Fitting an antibody to a DUF2190 domain-containing protein

An aspartate stands out at this site on the target, a DUF2190 domain-containing protein, with two arginines and a glycine-rich patch nearby. The binder is an antibody Fv, numbered sequentially along each chain. All structures and outcomes here are computed predictions, untested by experiment.

Target sequence: MSDRNTPHRAGQLFAVPIAQATEIFGGHLIAANAGGFAVPATATAAQVTLGVSDGWVDNSTGENGDADAIVRRGRAWLFANYGGDAVTQAQVGQDCFVVDSQTVAKTSNENARPIAGKVQAISADGVWVLI

Starting binder: VH: QVQLVQSGAEVKKPGASVKVSCKGSGYTFTEDNIHWVRQAPGQRLEWIGEIVPLFGITKYNQKFKGRVTLTVDISASTAYMELSSLRSEDTAVYYCARRDGYGILDIWGQGTLVTVSS VL: DVVMTQSPLSLPVTPGEPASISCRSSQSLRLSGGMSLLNWYLQKPGQSPQLLIYGGSFLESGVPDRFSGSGSGTDFTLKISRVEAEDVGVYYCMQYLKGLLTFGQGTKVEIK

Here is the predicted structure of the unmutated complex.
């Protein structure tokens, strides 16, 4: 066994094909649907969180993959704190969960909500989430 | 420290083209987008467009579409804005600015005066 | 097209007194969670614009806390609790709905 020179590249910004009939708004949380296409994140158990949209892209009249979303990761993002299941200081360093593309919650609601990311901080303005 | 340094002032005749450079330093150039904004004398700031350096993907203000081209040279950490078919109303200071998050232009270049006169 | 309208366009102030600048958008800039697609910039004489406030109310690092932003939807306000001589310049609001950037006309703040 010897040392390995493992190839690497920047992984914070990447393109994902958008689902058919879908409009992506900048700054929104983006997930992959079951087919692996980008959608605005929802409380849908099959979705997997990808990151935050880098900008607006309109695929509302397109087929799957007719346009790409540019998705960003590796930063802390401020989302609304869901009042019905609010993230508190006790969750700092733990996962929080998707309510919608702008809102996170404390629990998975019995596995209905995908993981959004790691809670970094809480303020009056919302939840800072590392994605 | 993060900074954007632009090329020097230009004097051009109507109908010519100008290419302004914007060199980024102190951060990973491919991880943040570059916007271009101009300001004619006594006028408000006017957005020209945005480029995603990693992919070369551009978005333009419709007013400039067809006359402006945004490009990057990743190896030189430099963005370029080229404006063609210059008119006297294109006389302005041209700024590049880094986008650090959605819509957040946190670092601006020093500006490049482009004067278009006959 | 989103139209941004600032008032006043000229604001002479006395050092030590408060100042208030209004910005109105032709379309809602509201996001959930109280954030807005609205930034404030200051362009001091002879300088590039500098970011003061982002997201409607968030103070950029290094900006003095005498600056504050408020409002949501279509009506926004920048306040300076106590104007200092170095605060002179032109203040711009900027919207970024759908990644298309539009600036207000600017408000020139100067010492009277």
């Amino acid at each position: 066994m010897s040392d390995r020179n493992t190839p690497h590249r920047a992984g914070q910004l990447f393109a994902v094909p958008i689902a058919q009939a879908t409009e992506i708004f900048g700054g929104h949380l983006i997930a992959a649907n079951a087919g692996g296409f980008a959608v605005p994140a929802t409380a849908t158990a099959a979705q997997v969180t990808l990151g935050v949209s880098d900008g607006w892209v309109d695929n509302s009249t397109g087929e799957n993959g007719d346009a790409d979303a540019i998705v960003r990761r590796g930063r802390a993002w401020l989302f609304a704190n869901y009042g019905g299941d609010a993230v508190t200081q006790a969750q700092v360093g733990q996962d929080c969960f998707v309510v919608d593309s702008q809102t996170v919650a404390k629990t998975s609601n019995e596995n209905a909500r995908p993981i959004a990311g790691k809670v970094q901080a809480i303020s009056a303005d919302g939840v800072w989430v590392l994605i | 420290q993060v900074q954007l340094v632009q090329s020097g002032a230009e004097v051009k005749k109507p109908g010519a083209s100008v290419k302004v450079s914007c060199k980024g330093s102190g951060y990973t150039f491919t991880e943040d987008n570059i916007h271009w904004v101009r300001q004619a004398p006594g006028q408000r700031l006017e957005w020209i467009g945005e480029i995603v350096p990693l992919f070369g993907i551009t978005k333009y203000n419709q007013k400039f579409k067809g006359r402006v081209t945004l490009t990057v040279d990743i190896s030189a950490s430099t963005a370029y804005m080229e404006l063609s078919s210059l008119r006297s109303e294109d006389t302005a200071v041209y700024y590049c600015a880094r986008r650090d998050g959605y819509g957040i232009l946190d670092i601006w270049g020093q500006g490049t005066l482009v004067t278009v006169s006959s | 097209d989103v139209v941004m309208t600032q008032s006043p366009l000229s604001l002479p102030v006395t050092p030590g007194e408060p100042a208030s600048i209004s910005c109105r958008s032709s379309q809602s800039l509201r996001l959930s969670g109280g954030m807005s697609l609205l930034n404030w910039y200051l362009q001091k004489p002879g300088q590039s614009p500098q970011l003061l406030i982002y997201g409607g109310s968030f103070l950029e690092s290094g900006v003095p806390d005498r600056f504050s932003g408020s409002g949501s939807g279509t009506d926004f306000t920048l306040k300076i609790s106590r104007v200092e001589a170095e605060d002179v310049g032109v203040y711009y609001c900027m919207q970024y709905l759908k990644g298309l950037l539009t600036f207000g006309q600017g408000t020139k703040v100067e010492i009277k």

That aspartate is target Asp54, and the arginines are Arg72 and Arg75. Each design is made from the best so far, called the parent, and replaces it only by improving on it.

Heavy-chain Ile104, in CDR-H3, has no steady target contact. Would Ile104 to Gly bind better or worse than the parent? Worse, by prediction. No reliable pose emerges, and contacts do not explain the loss. The isoleucine may support the loop's shape.

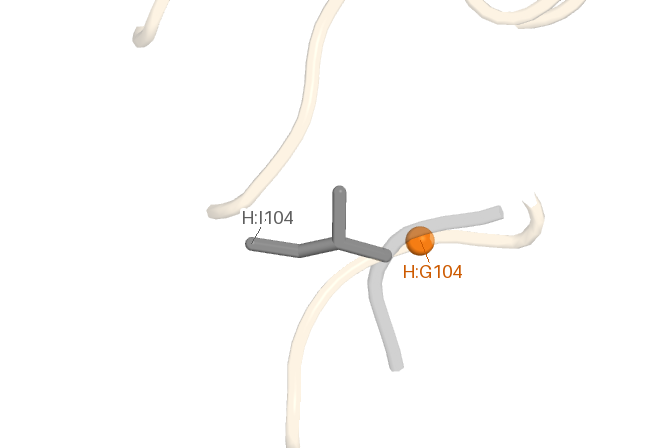
Heavy-chain Ile104 to Gly, with the old side chain gray and the new orange; target residues, elsewhere blue, are too distant to draw. Each close-up shows one of several predicted models, with close polar atoms joined by dashes; a bond that most other predictions lack is treated as absent in the text.

Heavy-chain Tyr102, also in CDR-H3, lies against target Gly26, Gly27 and Gly55. Is Tyr102 to Asn a gain, a loss or neutral for binding? A predicted loss, with the binder's placement uncertain. Glycines leave backbone exposed for a flat ring to cover, and asparagine is probably too small for that.

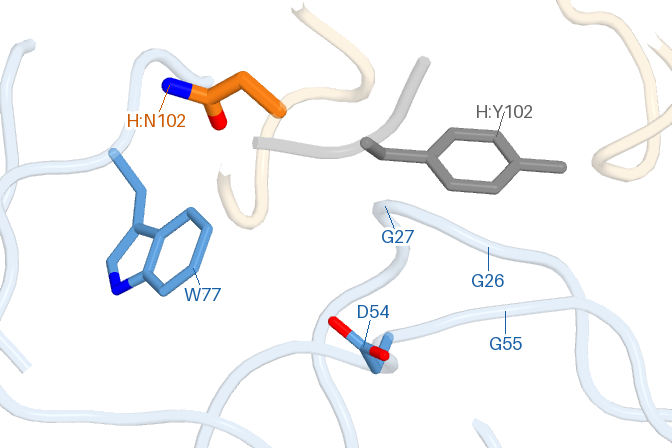
Heavy-chain Tyr102 to Asn, with target Gly26, Gly27 and Gly55.

Heavy-chain Glu31 hydrogen-bonds through its backbone to target Arg72 and Arg75. Light-chain Gly33 grazes target Ala80 and Asp125, and light-chain Phe58 rests on target Leu78 and Asp125. With Glu31 to Arg, Gly33 to Glu and Phe58 to Tyr, would the complex be more or less stable? Less stable, as modelled, with no dependable pose. Both new charges could meet like charges, though neither is tested alone here.

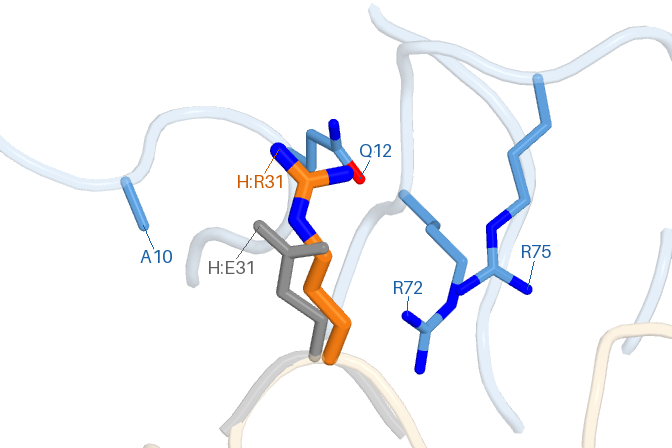
Heavy-chain Glu31 to Arg, overlaid on the parent's pose near target Arg72 and Arg75.

Would heavy-chain Tyr102 to Arg, replacing the ring on the target's glycines, bind better or worse? The prediction is worse, and the new contacts are unresolved. Arginine is long but flexible, so this result and the asparagine one suggest that the patch prefers an aromatic face.

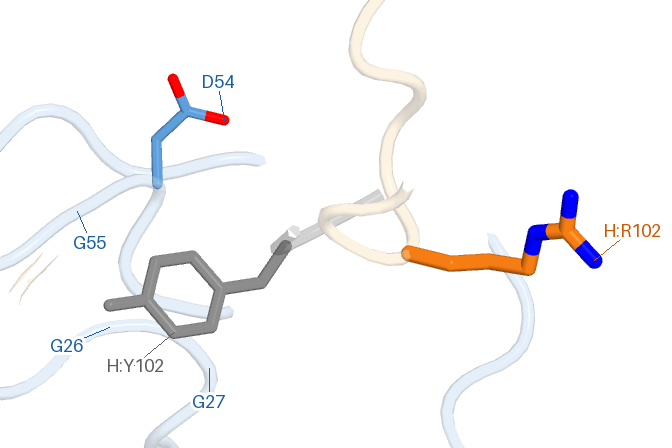
Heavy-chain Tyr102 to Arg, overlaid on the parent's pose near target Gly26, Gly27 and Gly55.

Heavy-chain Gly101 brushes target Arg75. Light-chain Ser32 touches target Gln102 and hydrogen-bonds to it through its own backbone, while light-chain Phe58 covers target Leu78 and Asp125. Are Gly101 to Glu, Ser32 to His and Phe58 to Asn together a gain, a loss or neutral? A computed loss, without a trustworthy pose. Crowding at the two small residues or loss of the ring could each contribute.

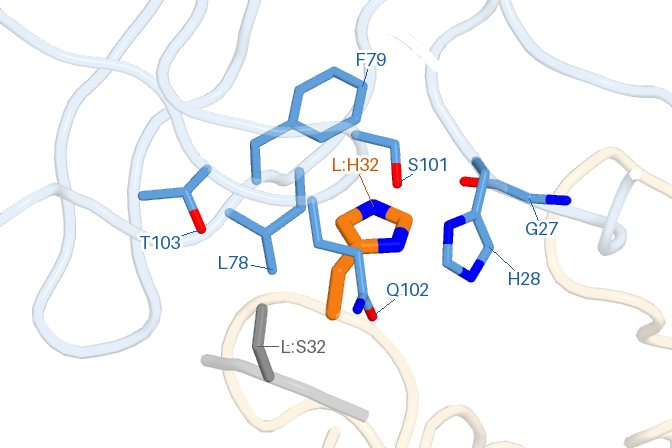
Light-chain Ser32 to His, overlaid on the parent's pose near target His28, Leu78 and Gln102.

If heavy-chain Gly101 to Lys goes in alone, beside target Arg75, is the complex more or less stable? It is predicted to be less stable, and its geometry is unclear. Lysine may repel the arginine, but the design with glutamate also loses, so lack of room is another plausible cause.

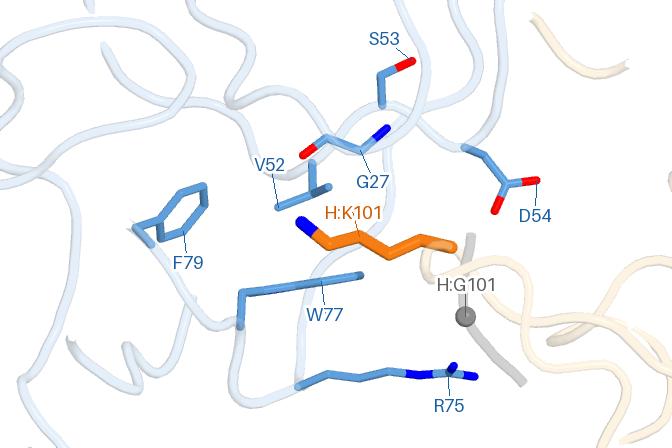
Heavy-chain Gly101 to Lys, overlaid on the parent's pose near target Asp54, Arg75 and Trp77.

Heavy-chain Arg99 forms a salt bridge with target Asp54 and hydrogen-bonds to its backbone, close to target Arg72. Heavy-chain Glu31 meets both target arginines, and light-chain Leu31 skims target Gln102. Would Arg99 to Lys, Glu31 to Leu and Leu31 to Ile bind better or worse? Worse, as computed, with no settled pose. Lysine may miss arginine's hydrogen-bond geometry, but the three effects cannot be separated.

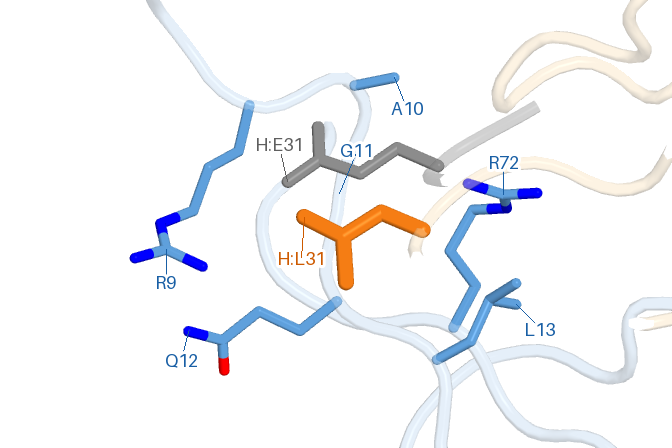
Heavy-chain Glu31 to Leu, with target Ala10, Gln12 and Arg72.

Heavy-chain Asp32 forms salt bridges with both target arginines, heavy-chain Arg99 pairs with target Asp54, and light-chain Gly33 grazes target Ala80 and Asp125. Do Asp32 to Gly, Arg99 to Lys and Gly33 to Glu make a gain, a loss or neither? A predicted loss, leaving the pose in doubt. Removing the aspartate's bridges is one possible cause.

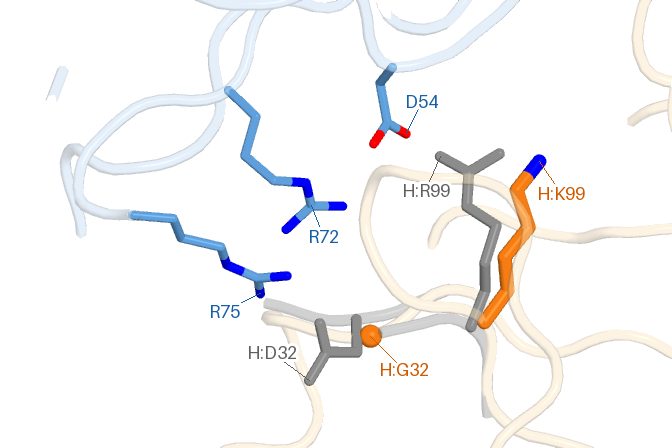
Heavy-chain Arg99 to Lys and Asp32 to Gly, overlaid on the parent's pose near target Asp54, Arg72 and Arg75.

Heavy-chain Glu31, in CDR-H1, bonds to the target arginines through its backbone. With only Glu31 to Ile, would the complex be more or less stable? Less stable in the model, which cannot place the binder reliably. Designs with arginine or leucine here also lose, suggesting that negative charge helps near this positive patch.

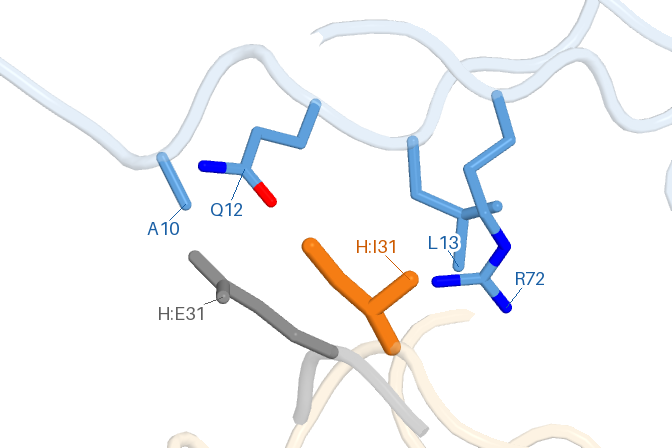
Heavy-chain Glu31 to Ile, overlaid on the parent's pose near target Gln12 and Arg72.

Would heavy-chain Arg99 to Glu, reversing the charge paired with target Asp54 and close to target Arg72, bind better or worse? It is expected to bind worse. No clear pose results, but repulsion from Asp54 may outweigh any attraction to Arg72.

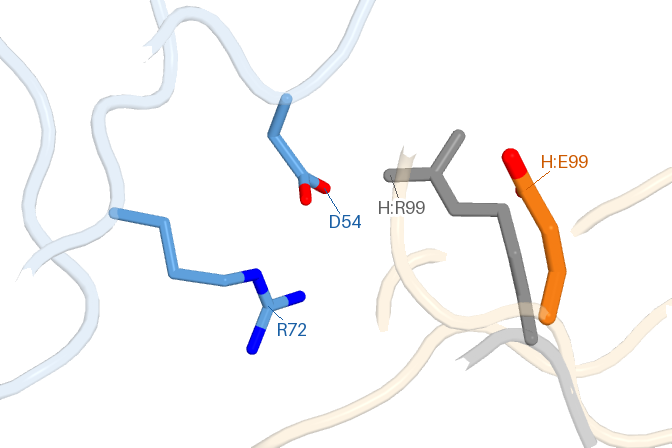
Heavy-chain Arg99 to Glu, overlaid on the parent's pose near target Asp54 and Arg72.

Heavy-chain Phe55, in CDR-H2, sits against target Leu13, Phe14 and Ile70. Light-chain Arg30 and Leu37, in CDR-L1, make no lasting contact. Are Phe55 to Leu, Arg30 to Lys and Leu37 to Tyr a gain, a loss or neutral? A predicted gain, and all three carry forward. Leu55 keeps only the Ile70 contact, Lys30 stays free, and Tyr37 hydrogen-bonds to the backbone of target Gly26. That bond suits exposed backbone and may explain the gain, though no design isolates it.

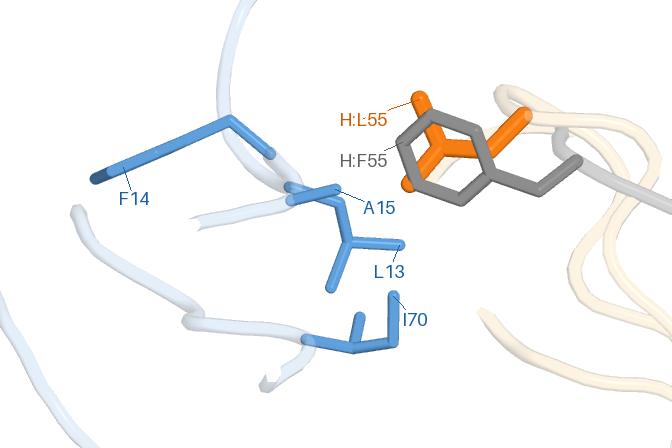
Heavy-chain Phe55 to Leu, with target Leu13, Phe14 and Ile70.

Heavy-chain Leu55 now leans on target Ile70. Would Leu55 to Met make the complex more or less stable? About equally stable, by prediction, so leucine stays. Methionine only brushes target Ala15, which suggests that close packing here is not critical.

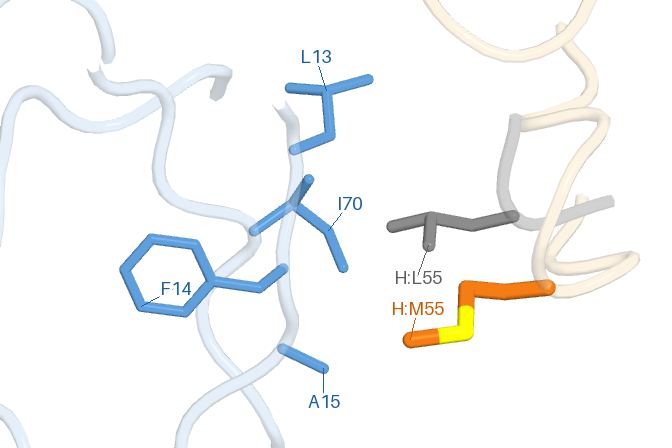
Heavy-chain Leu55 to Met, with target Ala15 and Ile70.

Heavy-chain Asp100 forms a salt bridge with target Arg75, heavy-chain Tyr102 covers target Gly26, Gly27 and Asp54, and light-chain Ser32 meets target Gln102. Would Asp100 to Gln, Tyr102 to Asp and Ser32 to Tyr bind better or worse? Far worse, as modelled, with no credible pose. Trading the ring for an acid near Asp54 fits the earlier Tyr102 losses, although the other substitutions may contribute.

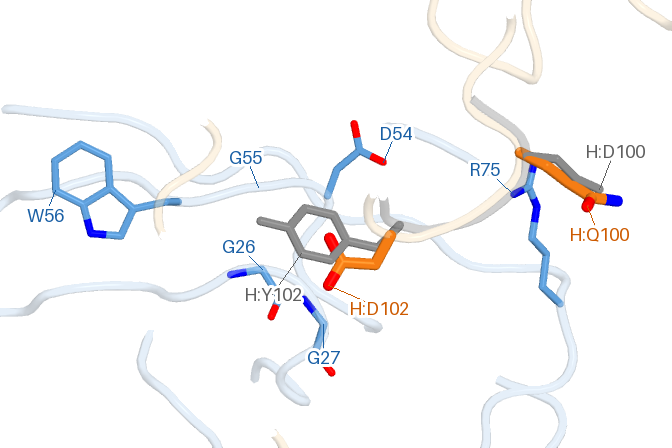
Heavy-chain Tyr102 to Asp and Asp100 to Gln, with target Gly26, Gly27, Asp54 and Arg75.

Is light-chain Ser32 to Gly, removing the side chain that rests on target Gln102, a gain, a loss or neutral? A computed gain, making this the parent. The backbone hydrogen bond to Gln102 survives, and light-chain Leu31 now settles against target Gly27. Glycine may let the loop fit closer, consistent with the losses of designs carrying bulky histidine or tyrosine here.

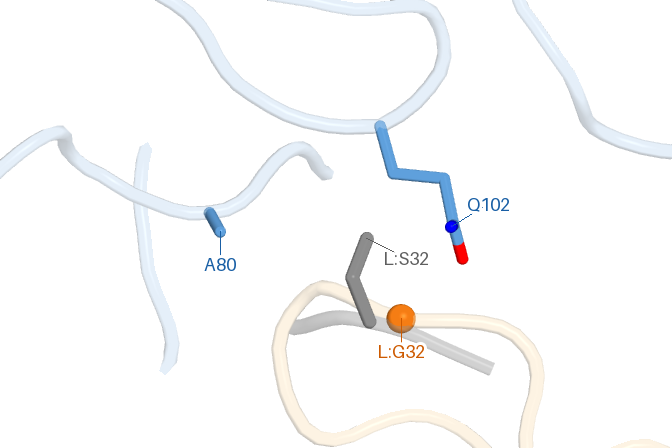
Light-chain Ser32 to Gly, with target Ala80 and Gln102.

Heavy-chain Gly56 and Ile104 lack steady contacts, while heavy-chain Asp100 pairs with target Arg75. With Gly56 to Asp, Asp100 to Trp and Ile104 to Gly, is the complex more or less stable? Far less stable, by prediction. The binder shifts, Trp100 meets target Ala10, and the other two positions remain unengaged. Light-chain Leu31 leaves target Gly27, and light-chain Gly32 loses its bond to target Gln102. This design cannot show which substitution is responsible.

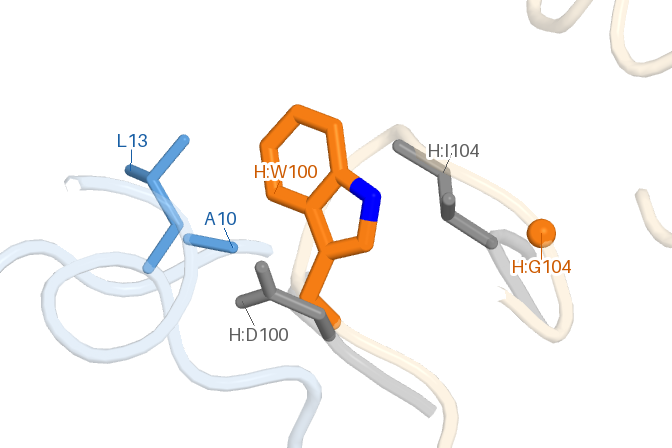
Heavy-chain Asp100 to Trp and Ile104 to Gly, with target Ala10 and Leu13 and the parent overlaid on the new pose.

Would heavy-chain Gly56 to Asp alone, at a CDR-H2 position without steady contact, bind better or worse? Far worse, as computed. Asp56 finds no partner, yet the pose moves and the same light-chain contacts vanish. This substitution could therefore account for the previous loss, perhaps because the loop needs backbone angles that favor glycine.

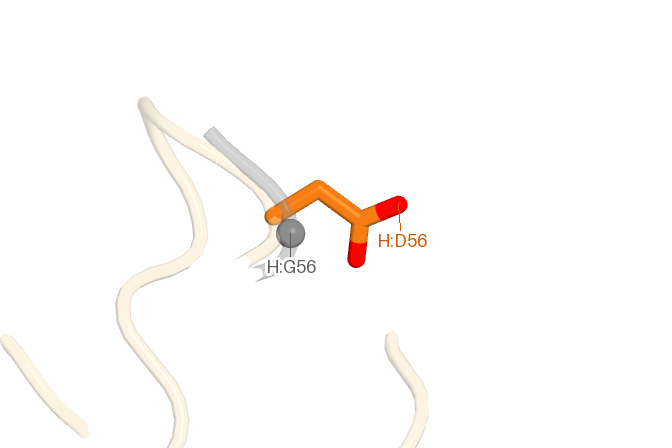
Heavy-chain Gly56 to Asp, with the parent overlaid on the new pose and no target residue close enough to draw.

Heavy-chain Leu54 grazes target Leu13, and heavy-chain Arg99 and Asp100 form salt bridges with target Asp54 and Arg75, respectively. Are Leu54 to Ala, Arg99 to Gly and Asp100 to Trp a gain, a loss or neutral? A predicted gain, and all three are kept. Ala54 still grazes Leu13, Gly99 has no steady contact, and Trp100 just reaches Arg75. Light-chain Leu31 gains packing against target His28 and Gln102, while light-chain Gly32 loses its hydrogen bond. The local contacts do not explain the gain. A reshaped CDR-H3 may seat the light chain better, but no single substitution can be credited.

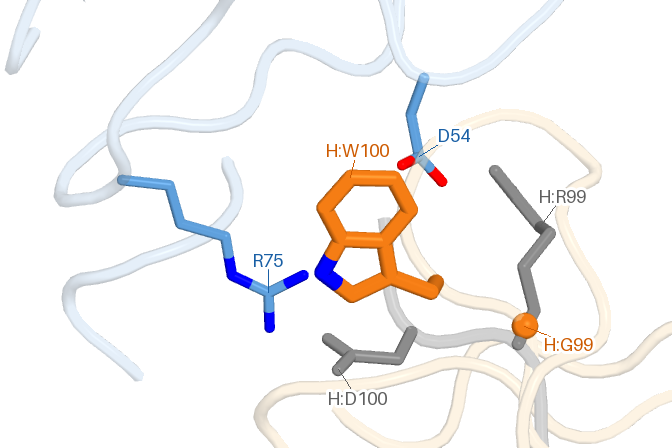
Heavy-chain Asp100 to Trp and Arg99 to Gly, with target Asp54 and Arg75.

This design is the best overall, predicted to bind far better than the start, with moderate confidence in its interface. It carries heavy-chain Ala54, Leu55, Gly99 and Trp100, and light-chain Lys30, Gly32 and Tyr37.

Final binder: VH: QVQLVQSGAEVKKPGASVKVSCKGSGYTFTEDNIHWVRQAPGQRLEWIGEIVPALGITKYNQKFKGRVTLTVDISASTAYMELSSLRSEDTAVYYCARGWGYGILDIWGQGTLVTVSS VL: DVVMTQSPLSLPVTPGEPASISCRSSQSLKLGGGMSYLNWYLQKPGQSPQLLIYGGSFLESGVPDRFSGSGSGTDFTLKISRVEAEDVGVYYCMQYLKGLLTFGQGTKVEIK

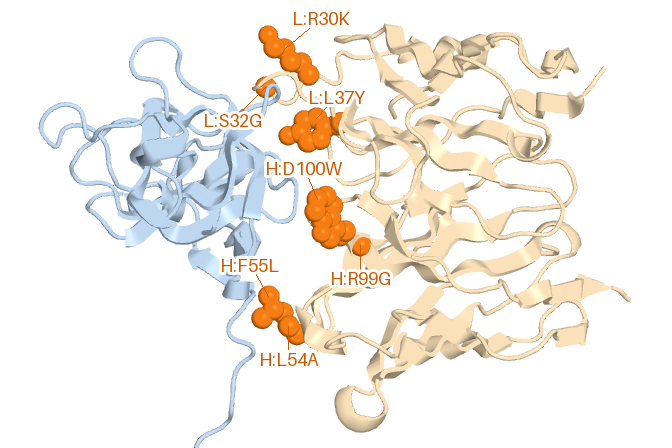
The final complex, with the target pale blue, the binder pale orange and side chains that differ from the start as orange spheres.

The predictions favor an aromatic ring at heavy-chain 102 over target Gly26 and Gly27, and acidic residues at heavy-chain 31 and 32 facing target Arg72 and Arg75. Heavy-chain Asn33 gives target Asp54 a neutral hydrogen-bond partner, and the salt bridges from heavy-chain 99 and 100 are dispensable in at least one combination. Hydrophobic side chains at heavy-chain 55 and 57 cover target Ile70, with some latitude at 55.

On the light chain, the favored design has glycine at 32, Leu31 against target His28 and Gln102, and Tyr37 bonded to the backbone of target Gly26. Light-chain Phe58 covers target Leu78, light-chain Leu97 and Lys98 meet target Phe25, and Lys98 also lies along target Trp56.

The predictions disfavor asparagine or arginine at heavy-chain 102, isoleucine at heavy-chain 31, glutamate at heavy-chain 99 and a long charged side chain at heavy-chain 101. They also favor keeping heavy-chain Gly56 and Ile104, which appear to matter without steadily touching the target.